Interviewer: The target is a thiol-disulfide isomerase, or thioredoxin, from Glycomyces: MRRAAAASIAALSLAALTACAEDAPEAGDGAGDPTWSVACAAGGTPIDGVGELELDCLGDGAPAAVGTDGKPLLVVLWATWCGPCQEEAPEIQAFYEAHGDQVGVLGVDTADSREAARWFAEDFALTYPSVSDPDEAIRIGLGIPALPGIAFVDADGTVAELVVEPGATTESLTATAESAFGLELP

The starting design is a 65-residue minibinder: MKMVRLKAKVVFLDDGELRTETIEFEMPEDELSYKRIVERAKEIVREKYRGRVIDFEYVKIEKVQ

Folding the sequences together gives this model.
């Protein structure tokens, strides 16, 4: 009978170190530690004017089809360097917290670095998903002349309303969504 | 303490005339937030343009390394 106990101890030590590395946050784009990682749901229905489009999810970097998925959607164009977008972000977040089960929100980070946008989303405590759109494909497809811009998209991909004036509030977003989608949002 | 290198574009009015400065700088990793990065970029431009009246239009963070 041979004693095999001494060889097992060294292998277990190396395996334990490898297992700890898998719990590290995904901060794979460079230096720093932006921990914001909100995933994007795939949208099955393309948006009129945008068409079939796939963009990287801002949070996790995975490809995401841009579209609706069984409910109306606010498509919110923003950038970290856009002052009015910064002012609107808390209002959009409050709308999402109140009504996200009935009306989706998709941010579109436009002409920005992904790392800067993730720090912005972290600082503003955003919980709605965003896609990265460095080439401004969504802005151009929707005919929006400048940031900010919000498209109110029906579940079938029809753009029911465009808001291109700055100064959106949770209350104005709610009223516009009720009118555009024929909903009651308490 | 790990230092993070940043590149930012700062757009501002220098006595009413539009100017752009692209700057590279470092910050400690544990001091990084969107607000602190933007404020550091503005401080660098304020120091470079000391004694002038400047108004910032925007700061765009272009790279984080």
């Amino acid at each position: 009978m041979r004693r095999a106990a001494a060889a097992s101890i060294a292998a277990l030590s190396l395996a334990a170190l490898t297992a700890c590395a898998e719990d590290a946050p995904e901060a794979g784009d460079g230096a720093g530690d932006p921990t914001w990682s909100v995933a994007c749901a795939a949208g099955g229905t393309p948006i009129d004017g945008v068409g079939e489009l796939e963009l990287d999810c801002l949070g996790d970097g995975a490809p995401a089809a841009v579209g609706t998925d069984g409910k109306p959607l606010l498509v919110v164009l923003w950038a970290t360097w856009c002052g009015p977008c910064q002012e609107e972000a808390p209002e959009i977040q409050a709308f999402y917290e109140a009504h996200g089960d009935q009306v989706g929100v998709l941010g579109v980070d436009t002409a920005d670095s992904r790392e800067a946008a993730r720090w912005f989303a972290e600082d503003f405590a955003l919980t709605y998903p965003s896609v990265s759109d460095p080439d401004e494909a969504i802005r151009i497809g929707l005919g929006i002349p400048a940031l900010p811009g919000i498209a109110f998209v029906d579940a079938d991909g029809t753009v029911a309303e465009l808001v291109v004036e700055p100064g959106a509030t949770t209350e104005s977003l709610t009223a516009t969504a009720e009118s555009a989608f024929g909903l009651e949002l308490p | 303490m790990k230092m993070v290198r940043l590149k930012a574009k700062v757009v501002f009015l220098d006595d009413g005339e539009l100017r752009t400065e692209t700057i590279e700088f470092e910050m400690p990793e544990d001091e990084l937030s969107y607000k602190r990065i933007v404020e550091r970029a503005k401080e660098i431009v304020r120091e470079k343009y000391r004694g002038r009246v400047i108004d910032f239009e925007y700061v765009k963070i272009e790279k984080v390394q």

Where does it sit?

Designer: Against a helical stretch of the target bearing A116, W119, F120 and D123, and nearby loops carrying G32, T80, W81 and A111. All structures and binding effects here are computed predictions, not experimental findings.

Interviewer: Binder Y34 touches target T80, W119, F120 and D123, with hydrogen bonds to T80, Q86 and D123, while binder V59 grazes target W81. Good or bad for binding: Y34M with V59Y?

Designer: Very bad, by prediction, and no reliable pose emerges. Losing the ring at 34 may be costly, but the two changes can't be separated.

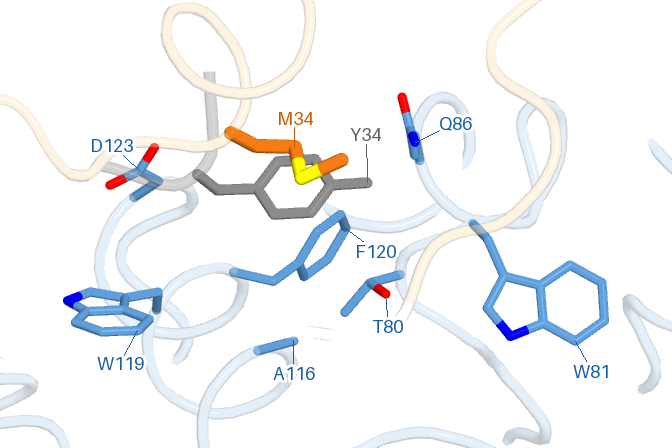
Y34M overlaid on the earlier pose near target T80, W119, F120 and D123, with the old side chain gray, the new one orange and target residues blue. Dashes in these pictures mark polar contacts in a single prediction; the text counts only contacts that most of the models share.

Interviewer: Binder I61 rests against target A116. What happens to affinity with I61V?

Designer: Predicted affinity falls, and the placement becomes uncertain. Valine is a carbon shorter and may not reach the small alanine.

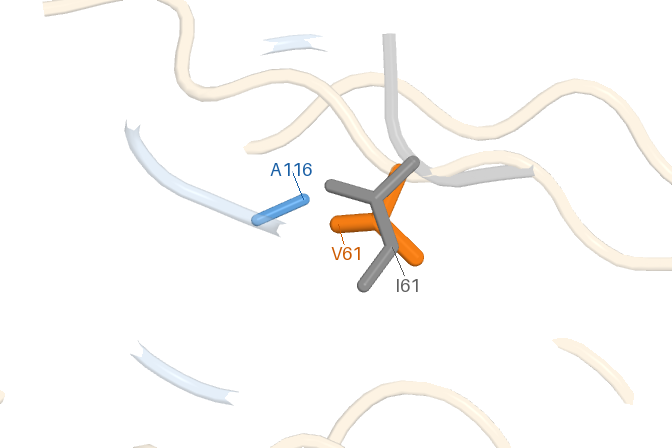
I61V overlaid on the earlier pose beside target A116.

Interviewer: Binder K60 lies against target W81 and hydrogen-bonds to the backbone of target A111. Would K60R strengthen binding?

Designer: No, it is expected to weaken, with no dependable pose. The charge is kept, so perhaps arginine's broader tip fits poorly.

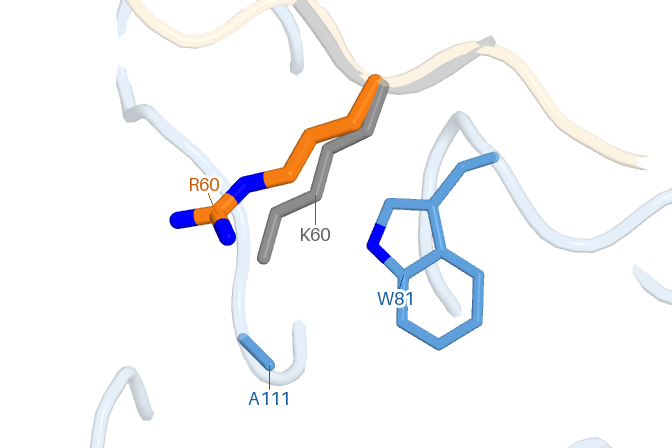
K60R overlaid on the earlier pose beside target W81 and A111.

Interviewer: Binder L32 touches target G32 and W119, and binder Y34 meets the target's aromatic pair, W119 and F120. What is expected from L32I with Y34Q?

Designer: Likely impaired binding relative to the current lead. The pose is unresolved; polar glutamine may replace a ring poorly, though isoleucine's branching could also matter.

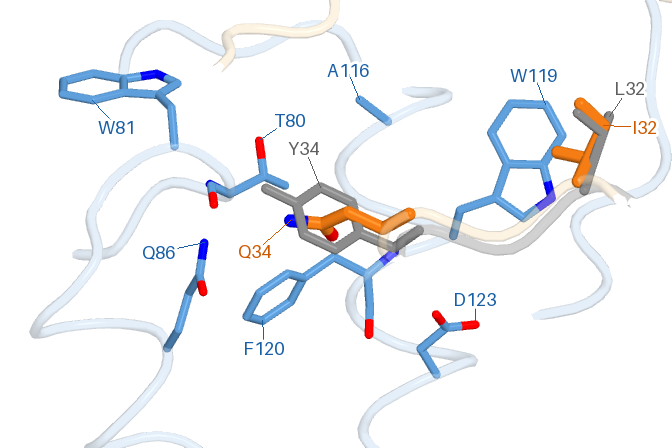
Y34Q and L32I overlaid on the earlier pose near target T80, W119 and F120.

Interviewer: Binder S33, in a loop, only brushes target D123. Which direction does binding move with S33R?

Designer: Upward in the model, making this the current lead. Arginine still only brushes D123, but the pose shifts. Binder L6 meets target W119, and binder K63 gains a salt bridge to target D33 and contact with target E115. Binder Y34 loses its hydrogen bond to target Q86, while binder I61 and V64 leave target A116 and E115, respectively. The benefit may come from that resettling, or from positive charge near an acidic surface.

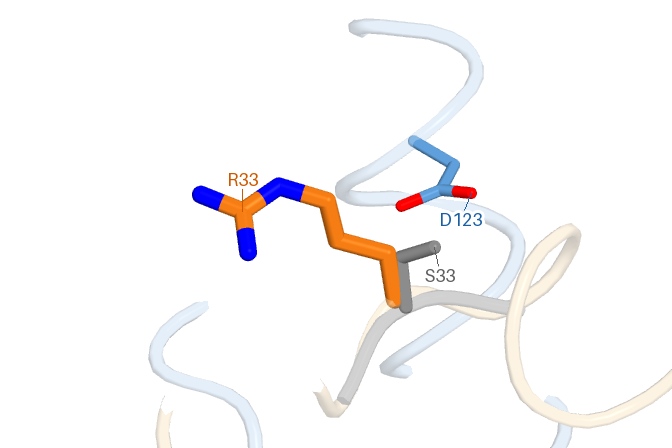
S33R beside target D123.

Interviewer: Binder K60 still contacts target W81 and A111. Does the K60L mutant bind more tightly than the current lead?

Designer: No, far less tightly by prediction, without a trustworthy pose. Leucine's side chain cannot hydrogen-bond, and since arginine also loses, both lysine's shape and its amine probably matter.

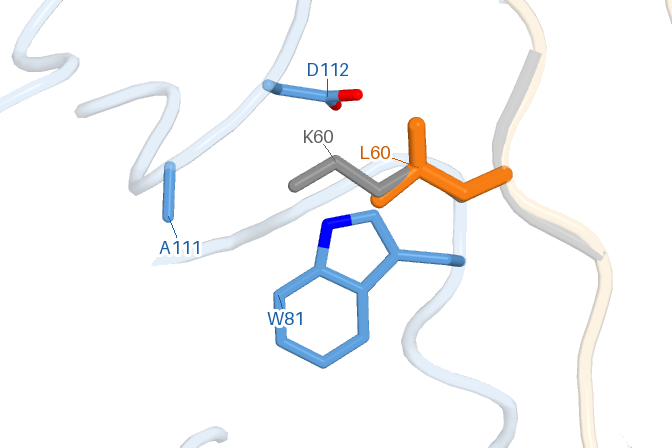
K60L overlaid on the earlier pose near target W81, A111 and D112.

Interviewer: Binder V4 grazes target G32. Binder K35 touches target F124 and hydrogen-bonds through its backbone to target D123. Good or bad: V4Y with K35M?

Designer: Computed to be very bad, with no clear placement. Removing a positive charge near D123 could hurt, as could crowding from the tyrosine.

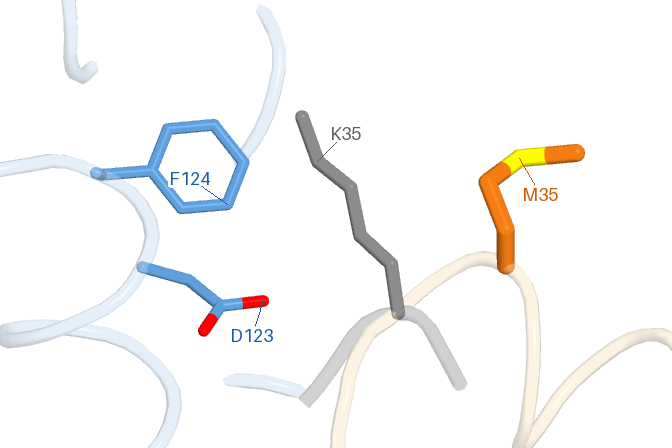
K35M overlaid on the earlier pose beside target D123 and F124.

Interviewer: Binder Y34 hydrogen-bonds to target T80's backbone, and both it and binder I37 lean on target W119. What happens to affinity with Y34W and I37V?

Designer: Modelled affinity falls sharply, leaving no reliable pose. A larger ring might crowd the site, or valine might leave a gap; this pair can't tell us which.

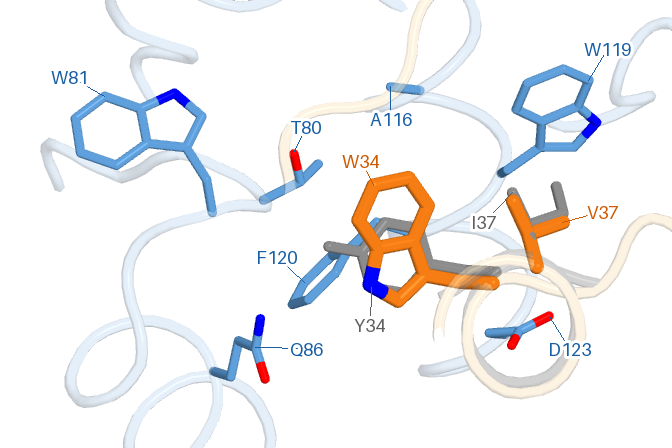
Y34W and I37V overlaid on the earlier pose near target T80, W119 and F120.

Interviewer: Binder R33 skims target D123, while binder Y34 sits among target T80, W119 and F120. Would R33N with Y34R strengthen binding?

Designer: No, it is predicted to weaken. The binder adopts a different pose, where its N33 has no lasting contact and its R34 just grazes target Q86. Losing the aromatic packing is a plausible cause, though both changes may contribute.

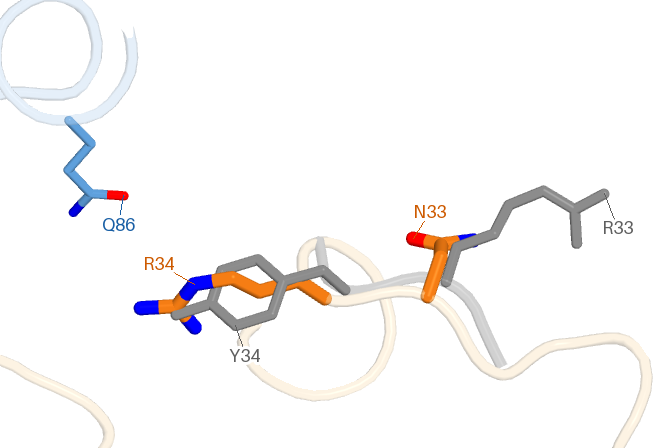
Y34R and R33N near target Q86, with the old binder overlaid on the new pose.

Interviewer: Binder Y58, on the third strand, rests on target W81. What is the expected outcome of Y58F?

Designer: Likely much impaired, with the pose in doubt. Only the hydroxyl is removed, which suggests it matters, but the contacts don't explain why.

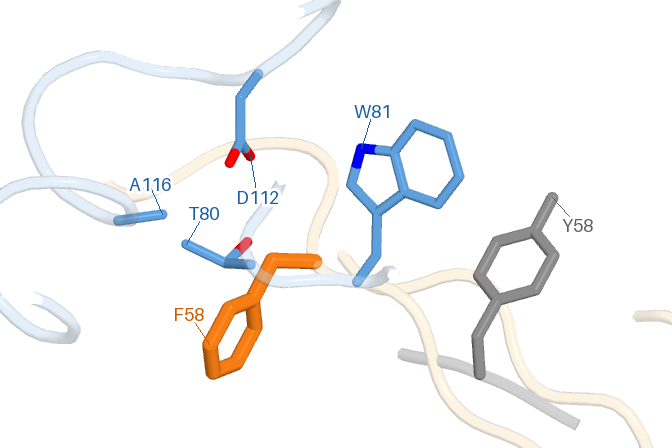
Y58F overlaid on the earlier pose near target T80, W81 and D112.

Interviewer: Binder Y34 still touches target T80, W119, F120 and D123. Which way does binding move with Y34W alone?

Designer: Upward by prediction, so it joins S33R in the current lead. Tryptophan gives up the hydrogen bond to target T80, keeps the other contacts and adds target Q86 and F124. Its broader ring probably covers this aromatic patch better. That implicates I37V in the earlier paired loss, at least alongside tryptophan.

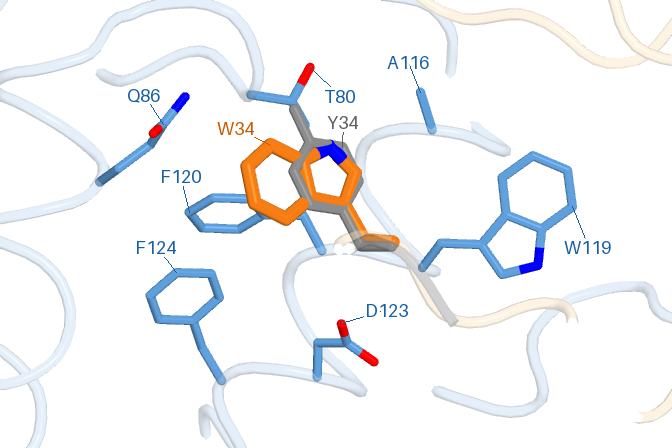
Y34W among target T80, Q86, W119, F120, D123 and F124.

Interviewer: Binder E29 now touches target A31, and binder Y58 touches target W81. Does a mutant with E29D and Y58R bind more tightly?

Designer: No, much less tightly in the model, and it has no settled placement. That fits a need for tyrosine at 58, although shortening the side chain at 29 may share the blame.

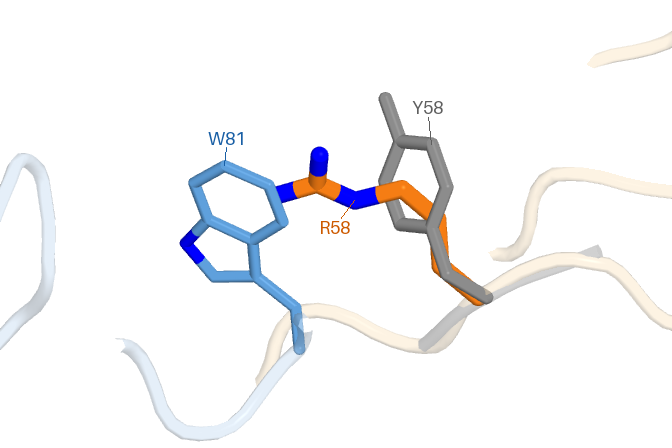
Y58R overlaid on the earlier pose beside target W81.

Interviewer: Binder K63 forms a salt bridge with target D33 and lies along target E115 and W119. Good or bad: K63A?

Designer: Very bad for predicted binding, with no convincing pose. Alanine has neither the charge nor the long chain, and either could be missed.

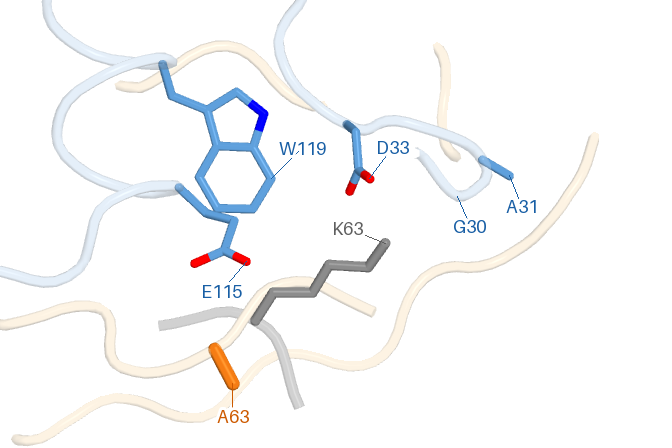
K63A overlaid on the earlier pose near target D33, E115 and W119.

Interviewer: Binder I37, in the helix, presses on target W119. What happens to affinity with I37A?

Designer: Computed affinity drops steeply, and the pose is uncertain. Together with the I37V pair, this suggests the target's tryptophan needs a substantial hydrophobic partner here.

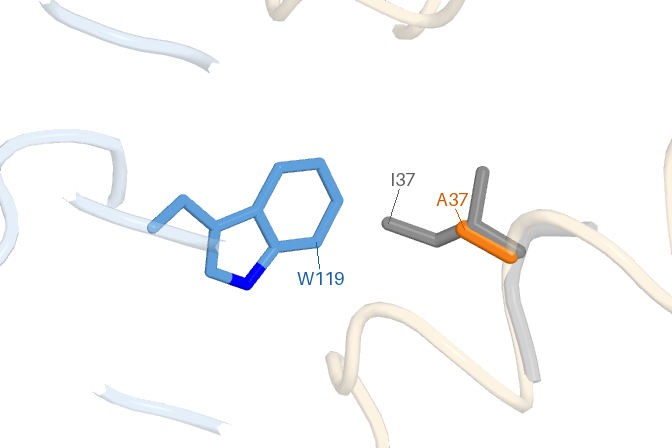
I37A beside target W119.

Interviewer: Binder L32 contacts target G32 and W119, and binder K35 contacts target D123 and F124. What is expected from L32V with K35R?

Designer: Likely improved binding, and both changes enter the current lead. Binder V32 retains only target W119. Binder R35 keeps lysine's contacts and adds packing, a salt bridge and a hydrogen bond to the backbone, all at target D123. Elsewhere, binder V4 meets target A31, and binder K63 hydrogen-bonds to that alanine's backbone. Arginine's ability to donate several hydrogen bonds is a plausible explanation, but neither change appears alone.

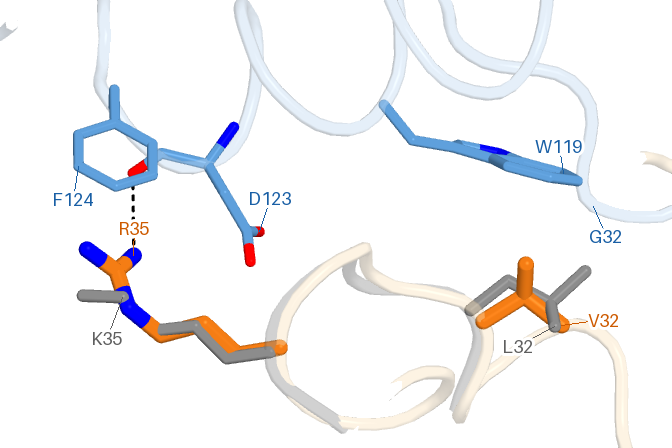
K35R and L32V near target G32, W119, D123 and F124.

Interviewer: Binder Q65, at the chain's end, grazes target E115. Which direction does binding move with Q65N?

Designer: Predicted binding stays about flat, so the current lead keeps glutamine. Asparagine makes no lasting contact, and there was probably little to lose.

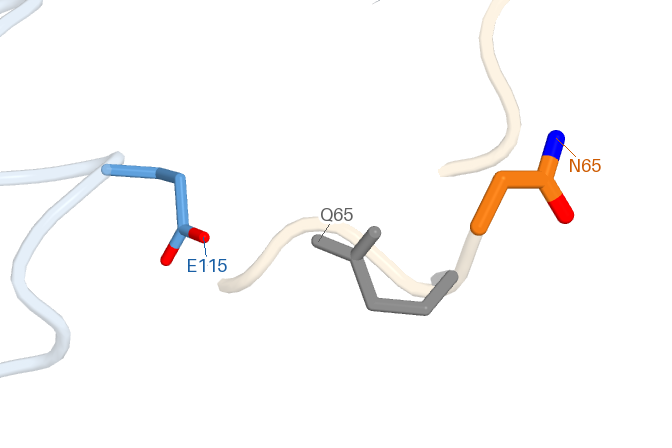
Q65N near target E115.

Interviewer: Binder R35 engages target D123 and F124, while binder V59 brushes target W81. Does a mutant with R35K and V59F bind more tightly?

Designer: No, far less tightly by prediction. Lysine loses arginine's extra contacts with target D123, and phenylalanine only skims target T80 and W81. The pose shifts, separating binder W34 from target F124 and breaking binder K60's hydrogen bond to target A111. The lost salt bridge and added bulk at 59 may both contribute.

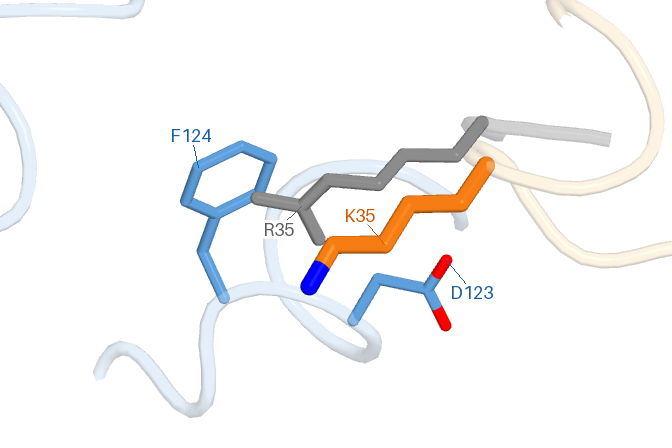
R35K beside target D123 and F124.

Interviewer: Which design comes out best overall?

Designer: The one carrying L32V, S33R, Y34W and K35R. It is predicted to bind far better than the starting design, with a confidently modelled interface: MKMVRLKAKVVFLDDGELRTETIEFEMPEDEVRWRRIVERAKEIVREKYRGRVIDFEYVKIEKVQ

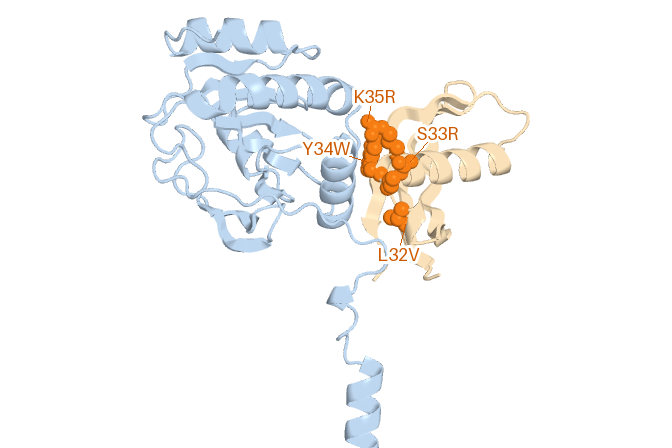
The final complex, with the target pale blue, the binder pale orange and the side chains changed from the start as orange spheres.

Interviewer: So what does this target want from a binder?

Designer: The predictions favor covering its aromatic patch and pairing with the acids nearby. That means tryptophan at binder position 34 against target W119, F120 and F124, and a full-sized isoleucine at 37 against W119. They favor lysine at binder 63 for target D33, arginine at 33, and arginine at 35 for target D123, this last supported only together with valine at 32. Along the binder's third strand, they favor tyrosine at 58 and lysine at 60 beside target W81, and isoleucine at 61 against target A116.

They argue against shrinking binder positions 37, 61 or 63, and against even conservative swaps at 58 and 60. Nonaromatic residues at 34 and large rings at 59 also look unfavorable, though that evidence comes only from paired changes.